The target is a DUF982 domain-containing protein from a Mesorhizobium species.

Here is its sequence: MSELILPTPMRIKPHGSDTIRDVATLRDASEILIDWRQAKRGPFYQAAREKVEAALETQRGAAEAQEAFAALCSHAGVLVR

And here is our starting binder, a nanobody, numbered straight along the chain: QVQLQESGGGLVQPGGSLRLSCAASGRTSSILIMGWFRQAPGKGREFVASIRLLSGRTDYTDSVKGRFTISRDNAKNTMYLQMNNLKPEDTATYYCARIPFSSRNPRDPRNAHWGQGTQVTVSS

Computed backbone of the complex, before any changes:
Amino acid sequence: MSELILPTPMRIKPHGSDTIRDVATLRDASEILIDWRQAKRGPFYQAAREKVEAALETQRGAAEAQEAFAALCSHAGVLVR
Amino acid sequence: QVQLQESGGGLVQPGGSLRLSCAASGRTSSILIMGWFRQAPGKGREFVASIRLLSGRTDYTDSVKGRFTISRDNAKNTMYLQMNNLKPEDTATYYCARIPFSSRNPRDPRNAHWGQGTQVTVSS
């Protein structure tokens, strides 16, 4: 099965990183979530995780998953642009 | 649902090699981390190796580093474990596993989703 493509590609600069990561698919977003600091896995993280996981399983809801993921990244101050 | 099917186990002499395969079928688009665990008679399941399917990043338990190589072929939804220089201590049932990406401890067997297992026996 193909990866879900996000409606709008995102760019993320994780804290403590010199590298901007491109997020064009839900699988790209999942790699960001896997690396998310355990101590920082609060309600925004849980919402993003649930939506991304559900969208990967159902192959639907990429826009809703992206919205939750973007809210997490904005809350954490890592969203670029 | 996801189905996991292991293959490639067998009987080998010490120093020998085996290649295990794990084919995933069903709703494979949600599988992000796969791995191998093993269970010797009378022991609990122990982590062997894992791989992140997108990035290819791997993790190995210390006792297999340098001897075992985990890999994947995403087009075939298949993960492999190349086992070289096998030792009697490697004798176990080897389980393919899907590891949840939100797991606090990816090496913890309690959170994994399992295949049926394949027997590896290393004996002279």
């Amino acid at each position: 099965m193909s990866e879900l493509i996000l409606p709008t590609p995102m760019r993320i600069k994780p804290h403590g990183s010199d590298t901007i990561r491109d997020v064009a698919t839900l699988r790209d977003a999942s790699e960001i979530l896997i690396d998310w600091r355990q101590a920082k896995r609060g309600p925004f993280y849980q919402a993003a995780r649930e939506k991304v996981e559900a969208a990967l399983e159902t192959q639907r809801g990429a826009a809703e998953a992206q919205e939750a993921f973007a809210a997490l990244c904005s809350h954490a101050g890592v969203l670029v642009r | 649902q996801v189905q996991l099917q292991e293959s490639g186990g067998g009987l080998v002499q010490p120093g020998g090699s085996l290649r295990l395969s794990c084919a995933a079928s069903g709703r494979t688009s949600s599988i992000l981390i796969m791995g191998w665990f093993r269970q010797a008679p009378g022991k609990g399941r122990e982590f062997v190796a894992s791989i992140r399917l997108l990035s290819g990043r791997t993790d190995y338990t210390d006792s297999v580093k340098g001897r075992f190589t985990i890999s994947r072929d995403n087009a075939k939804n298949t993960m492999y474990l190349q086992m070289n220089n096998l030792k009697p201590e490697d004798t176990a049932t080897y389980y393919c596993a899907r590891i949840p990406f939100s797991s606090r401890n990816p090496r913890d067997p309690r959170n994994a989703h399992w295949g049926q297992g394949t027997q590896v026996t290393v004996s002279s």

All the structures and outcomes we will discuss are a model's predictions, and none has been checked at the bench.

Our first mutant changes R to W at position 52, in the binder's CDR2. The arginine forms salt bridges with target E31 and D35 and rests against I34. This replacement seems, in the model, to diminish affinity. The mutant cannot be placed reliably on the target, so we have no new contacts to read, but a bulky, neutral ring presumably cannot satisfy those acidic residues. The starting design remains our template, the one we build on.

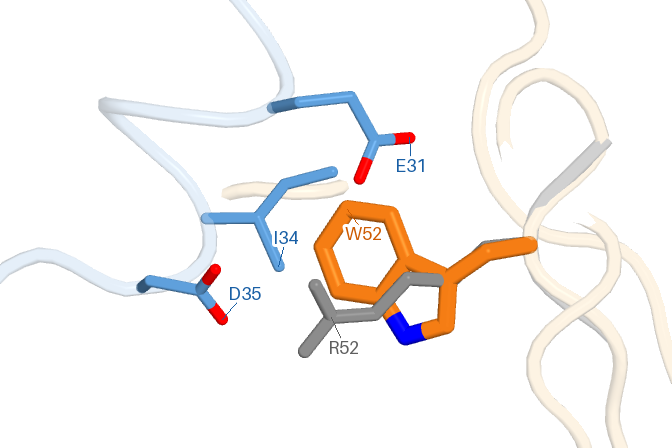
R to W at position 52, laid onto the template's pose near target E31, I34 and D35, with the old side chain gray, the new one orange and target residues blue. Each close-up shows one of several predicted models, with close polar atoms joined by dashes; the discussion ignores those that don't recur across predictions.

Over in CDR3, we try R to N at position 104, where the arginine lies against target Q38. When this replacement is modeled, the complex is essentially unaffected. Asparagine keeps the Q38 contact and adds a hydrogen bond to target R41, so an extra bond need not bring a benefit. We keep the arginine.

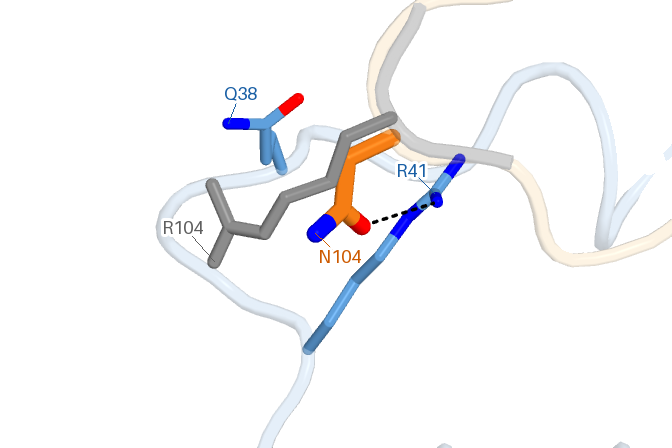
R to N at position 104, beside target Q38 and R41.

Now take L to I at position 32, in CDR1, where the leucine touches target S30 and L56. Scored against the target, this mutant shows a large gain in predicted affinity. Isoleucine keeps those contacts and also reaches target R27. Elsewhere, binder S55 gains hydrogen bonding to target E31, and binder F101 trades target R49 for V52, while hydrogen bonds from binder S29 to target L56 and from binder S102 to target R41 disappear. Moving the side chain's branch closer to the backbone may let the binder settle more snugly against this helical surface. This becomes the template.

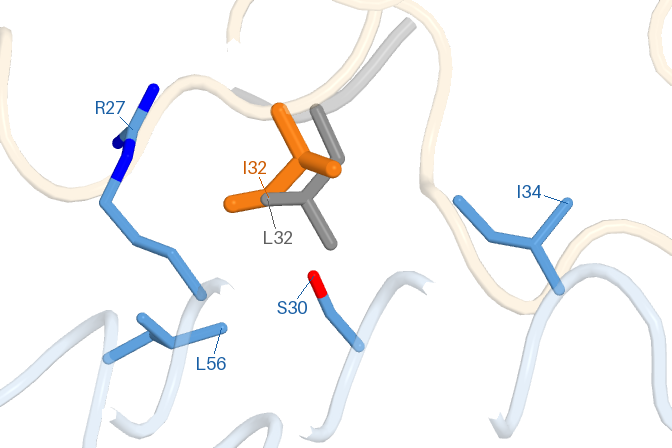
L to I at position 32, among target R27, S30, I34 and L56.

The next mutant pairs F to M at position 101 with S to Y at position 102, both in CDR3. The phenylalanine nestles among target S30, L33, I34, V52, E53 and L56, and the serine touches target R49. From what the model says, the pair likely diminishes binding a great deal. Tyrosine lies against target R49 and E53, but methionine retains only S30, I34 and V52. A thin, flexible chain probably fills that largely hydrophobic patch less well than a ring, although this mutant cannot separate the replacements. The template stands.

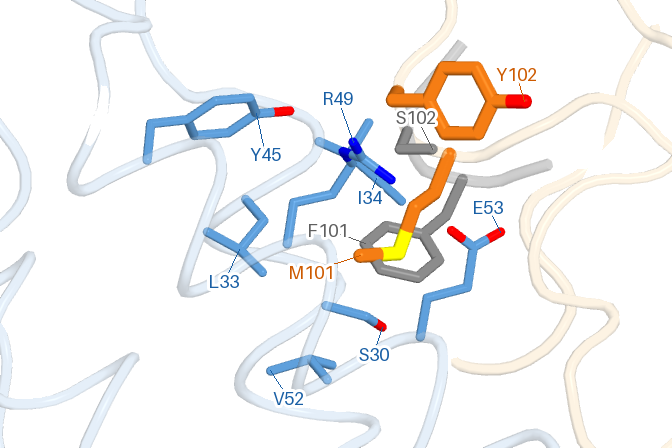
F to M at position 101 and S to Y at position 102, with target L33, I34, R49, V52 and E53.

Consider R to D at position 57, in CDR2, together with S to L at position 102. The arginine makes a salt bridge with target D35 but also sits near the like charge of target R21; the serine touches target R49. This mutant has been scored against the template, and its predicted binding is judged far worse. No dependable bound arrangement emerges. Aspartate could be repelled by target D35, though the leucine may share the blame. We take neither forward.

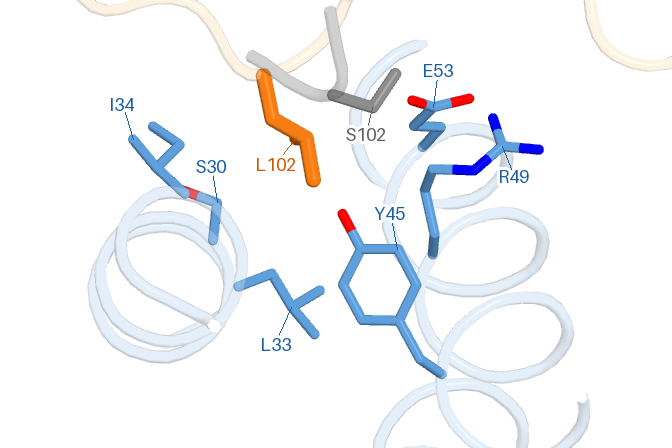
S to L at position 102, near target L33, Y45, R49 and E53.

Next comes S to L at position 29, in CDR1, with S to Y at position 102. Binder S29 hydrogen-bonds to target Q59 and has a backbone hydrogen bond with target R27, while binder S102 still touches target R49. Together, the replacements seem to enhance predicted affinity. Leucine gives up the Q59 bond, keeps the backbone bond and meets target S2. Tyrosine lies along target R49 and E53, hydrogen-bonds to E53 and has a backbone bond with R41. Binder L54 also picks up target D28 and E31, and binder F101 regains target R49.

The larger side chains plausibly cover more surface, but we cannot credit either alone. Since the tyrosine is acceptable here, suspicion for the earlier loss falls on methionine at 101. Both new replacements enter the template.

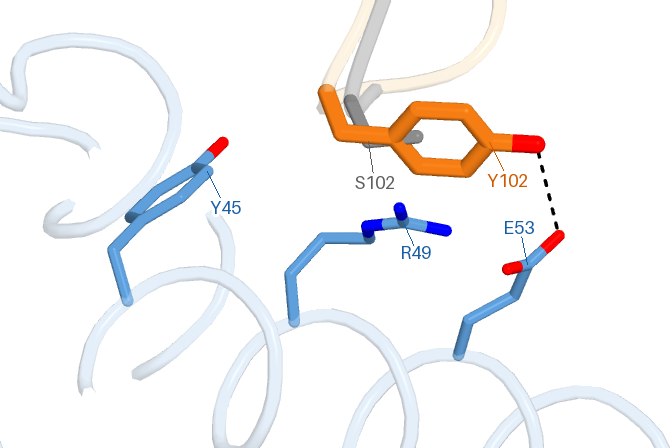
S to Y at position 102, with target Y45, R49 and E53.

We turn to R to Y at position 104. In this template, the arginine rests on target Q38 and shares a backbone hydrogen bond with it. When the tyrosine is modeled, the complex is about as stable as before. Both interactions survive, although binder L54 slips away from target D28. With asparagine also tolerated, the identity of this side chain appears to matter little. The template is unchanged.

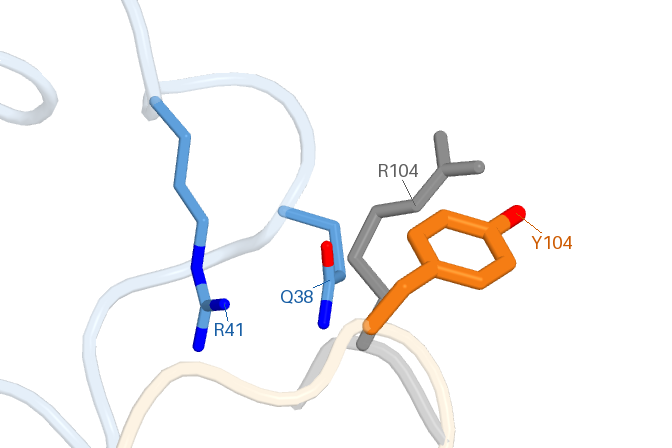
R to Y at position 104, beside target Q38 and R41.

What about I to S at position 32? The isoleucine sits against target R27, S30 and L56. Scored against the target, the mutant shows a large loss in predicted affinity, and the model finds no convincing way to seat it. A small polar serine probably leaves empty the space that isoleucine fills. Taken with the leucine comparison, this suggests that both nonpolar bulk and shape count here. Isoleucine stays.

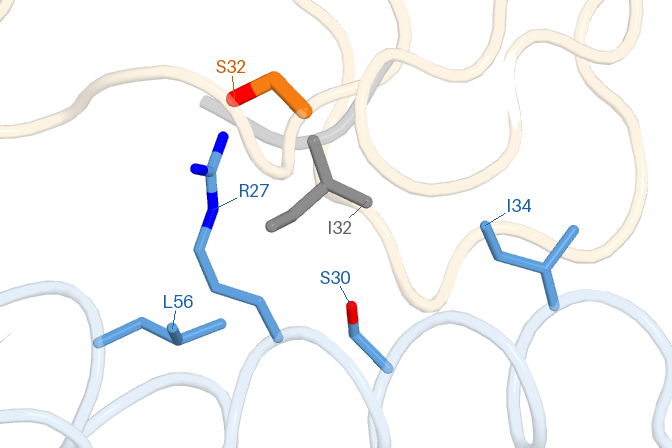
I to S at position 32, laid onto the template's pose among target R27, S30, I34 and L56.

Staying in CDR1, we combine L to F at position 29 with I to T at position 33. The leucine touches target S2 and has its backbone bond with target R27; the isoleucine leans on target I34. According to the model, this combination likely weakens binding severely. Its placement is too uncertain to give us contacts. Threonine may spoil a hydrophobic contact, the ring may fit poorly, or both. Neither is kept.

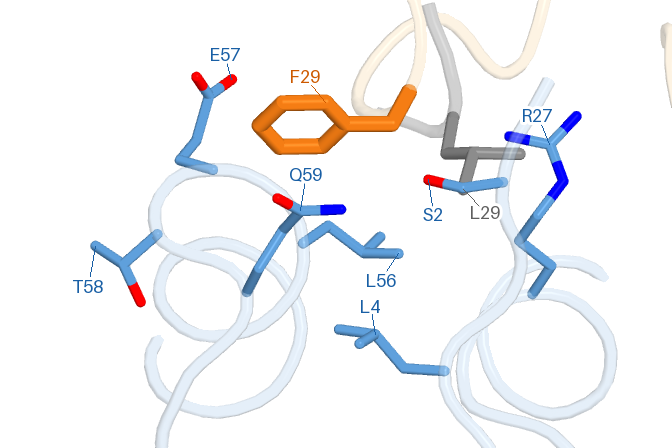
L to F at position 29, near target S2, L4, R27, L56 and Q59.

Another mutant couples that same L to F at position 29 with L to M at position 54. Binder L29 contacts target S2 and R27 as before, and binder L54, in CDR2, lies across target R27, D28 and E31. Compared with the template, its computed binding is judged worse. Phenylalanine keeps the backbone bond but touches target L56 in place of S2. Methionine loses target D28, and binder S55 loses its backbone bond with target E31. Either replacement could be responsible, and we keep both leucines. The milder loss hints that threonine at 33 did some of the damage in the previous mutant.

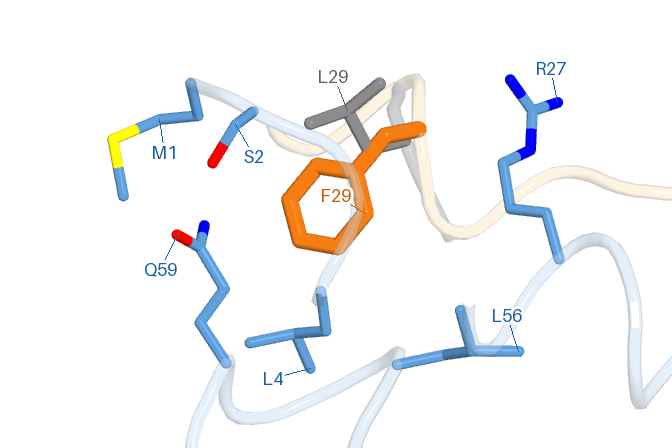
L to F at position 29, with target M1, S2, R27 and L56.

Now we change T to E at position 28, a CDR1 residue that only grazes target R27. The replacement seems to leave predicted affinity intact. You might expect a salt bridge with that arginine, but glutamate also just brushes it, probably because this position is too peripheral. Threonine remains in the template.

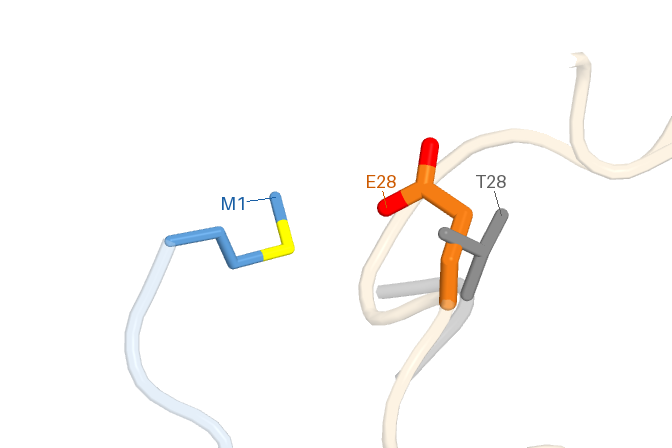
T to E at position 28, with target M1.

Let's pair R to F at position 52 with Y to F at position 102. The arginine bridges to target E31 and D35 and touches I34. The tyrosine lies on target R49 and E53, with hydrogen bonds to E53 and, through backbone, to R41. When this pair is modeled, the complex is strongly destabilized, and no trustworthy structure results. We have removed both a charge and a hydroxyl that faced acidic residues, which is a likely explanation, though we cannot divide the cost. Both are dropped.

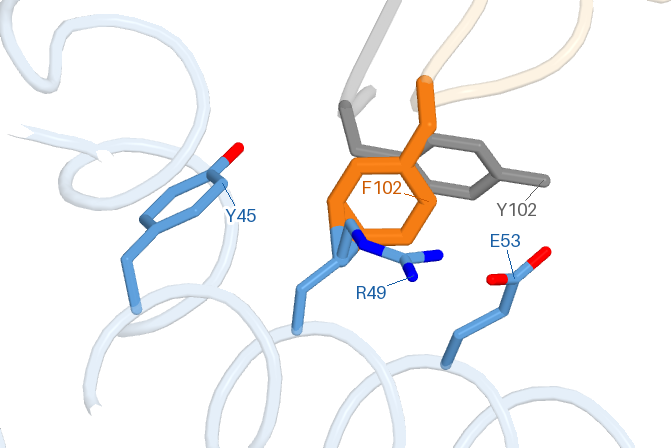
Y to F at position 102, near target Y45, R49 and E53.

Here is R to K at position 98, in CDR3, where the arginine forms a salt bridge with target E57. Scored against the target, this mutant shows a gain in predicted affinity. Lysine makes the same salt bridge. Meanwhile, the binder's own R27 gains a hydrogen bond to the backbone of target T58, and binder L54 loses touch with target D28. The smaller charged group may let CDR1 settle differently, but the contacts do not clearly explain the gain. Lysine joins the template.

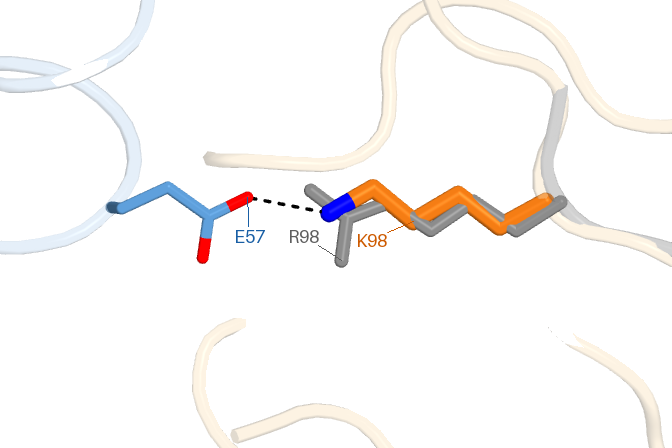
R to K at position 98, with target E57.

Now try Y to Q at position 102, where the tyrosine rests on target R49 and E53 and bonds with E53 and R41. From what the model says, this likely diminishes binding sharply. Glutamine touches target L33 and R49 and hydrogen-bonds to Y45, but lets go of E53 and R41. The hydrogen bonds from binder R27 to target T58 and from binder R104 to target Q38 vanish too. A flexible polar chain apparently cannot stand in for a rigid ring carrying a hydroxyl. We keep tyrosine.

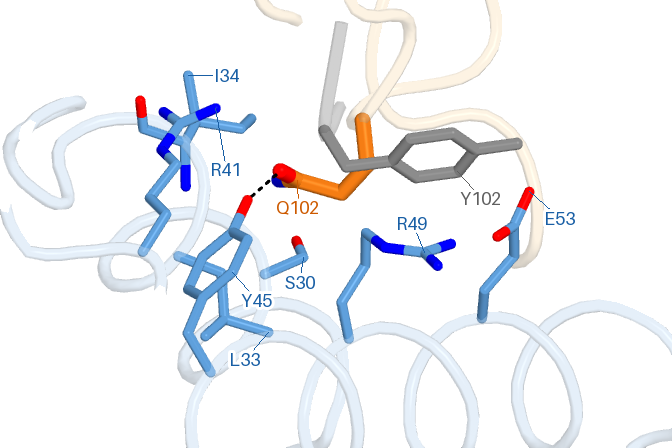
Y to Q at position 102, among target L33, R41, Y45, R49 and E53.

Back in CDR2, we change L to G at position 54, where the leucine now covers target R27 and E31. This mutant has been weighed against the template, and its predicted binding is judged worse. Glycine hardly reaches either residue. Binder L29 also loses its hold on target R27, and binder R27 its bond to target T58. The leucine's bulk may therefore help steady neighboring CDR1, and it stays.

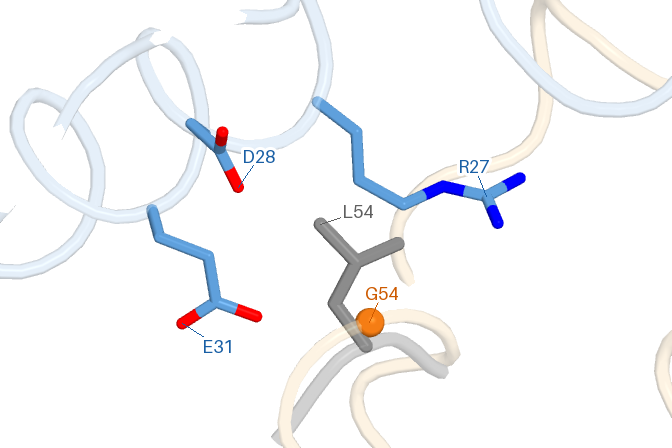
L to G at position 54, beside target R27, D28 and E31.

What happens with R to K at position 52? Recall that this arginine pairs with target E31 and D35 and rests on I34. The replacement seems to lower predicted affinity. Lysine still touches I34, but the salt bridges are gone. Charge alone appears insufficient; spanning those acids probably takes arginine's longer reach and broad guanidinium group. The same swap that is favored at position 98 is thus left out here.

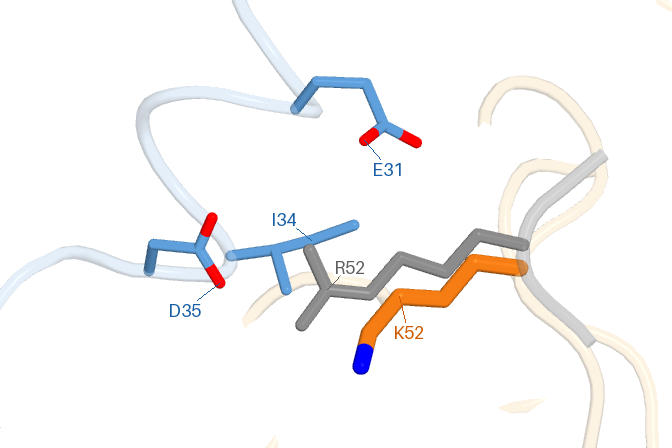
R to K at position 52, with target E31, I34 and D35.

We move to R to Y at position 27 of the binder, in CDR1. This arginine hydrogen-bonds to the backbone of target E57 and T58 and lies against T58. When tyrosine is modeled there, the complex is greatly destabilized. The tyrosine bonds to the backbone of target L56 instead and touches L56, E57 and Q59, while binder S30 loses contact with target L56. The new contacts apparently cannot replace arginine's ability to donate hydrogen bonds along that stretch of backbone. The template keeps its arginine.

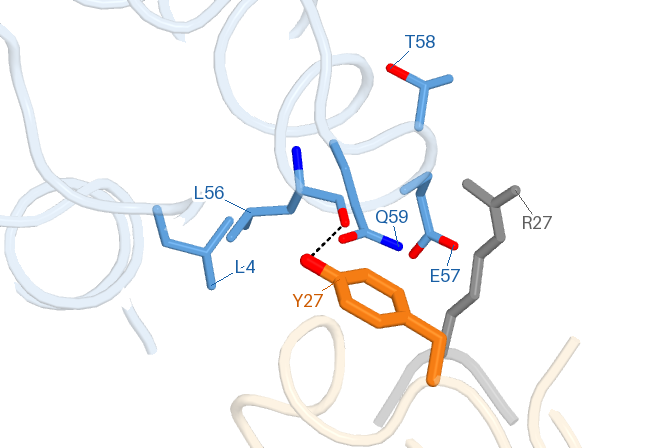
R to Y at binder position 27, near target L56, E57, T58 and Q59.

Now take R to M at position 27 with L to I at position 53, in CDR2. The binder's arginine holds the backbone of target E57 and T58, and the leucine only skims target R27. Scored against the target, this mutant shows a large loss in predicted affinity. The model cannot settle on how it binds. Methionine's side chain cannot donate those hydrogen bonds, which would fit the tyrosine result, although the isoleucine may contribute. Neither is carried forward.

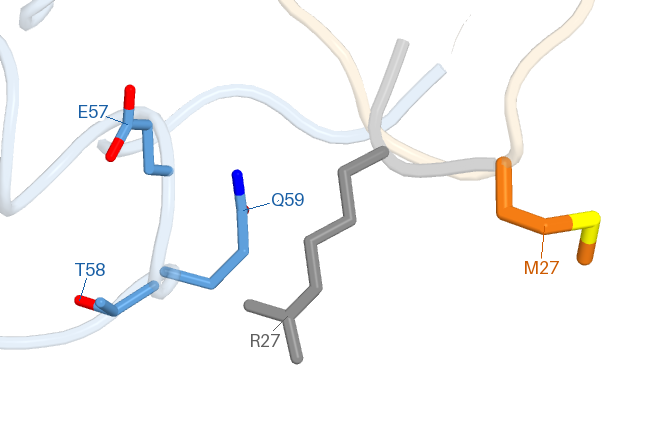
R to M at binder position 27, with target E57, T58 and Q59.

Our best design, then, carries S to L at position 29, L to I at position 32, R to K at position 98 and S to Y at position 102. It is predicted to bind far better than the starting nanobody, and the model is confident about its interface.

Here is its sequence: QVQLQESGGGLVQPGGSLRLSCAASGRTLSIIIMGWFRQAPGKGREFVASIRLLSGRTDYTDSVKGRFTISRDNAKNTMYLQMNNLKPEDTATYYCAKIPFYSRNPRDPRNAHWGQGTQVTVSS

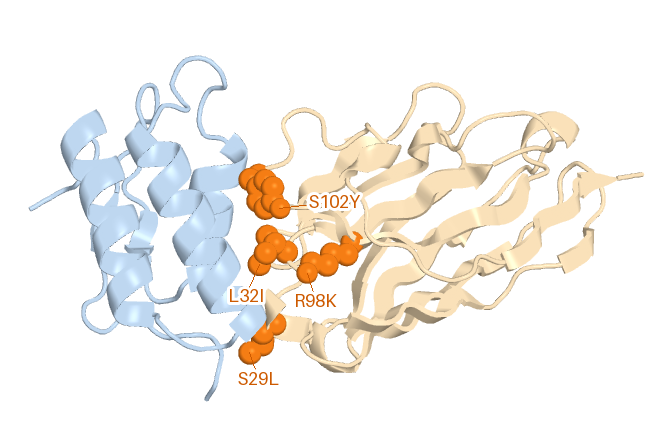
The whole final complex, with the target pale blue, the binder pale orange and the side chains that differ from the start as orange spheres.

So what does this target want from a binder? The predictions favor closely fitted nonpolar side chains on its helices: isoleucine at binder position 32 against target R27, S30 and L56, and leucine at 54 over target R27 and E31. At 102, they favor tyrosine, lying along target R49 and bonding to E53. Phenylalanine at 101, isoleucine at 33 and leucine at 29 also look preferred, though that evidence comes only from paired replacements.

Around this core, the predictions favor particular basic side chains: arginine at binder position 52 for target E31 and D35, arginine at 27 for the backbone of target E57 and T58, lysine at 98 for target E57, and possibly arginine at 57 for target D35. Binder positions 28 and 104 tolerate the replacements tried. What the predictions discourage is shrinking the side chains at 32 or 54, giving up the rings at 101 or 102, and replacing the arginines at 27 or 52, even, at 52, with a residue of the same charge.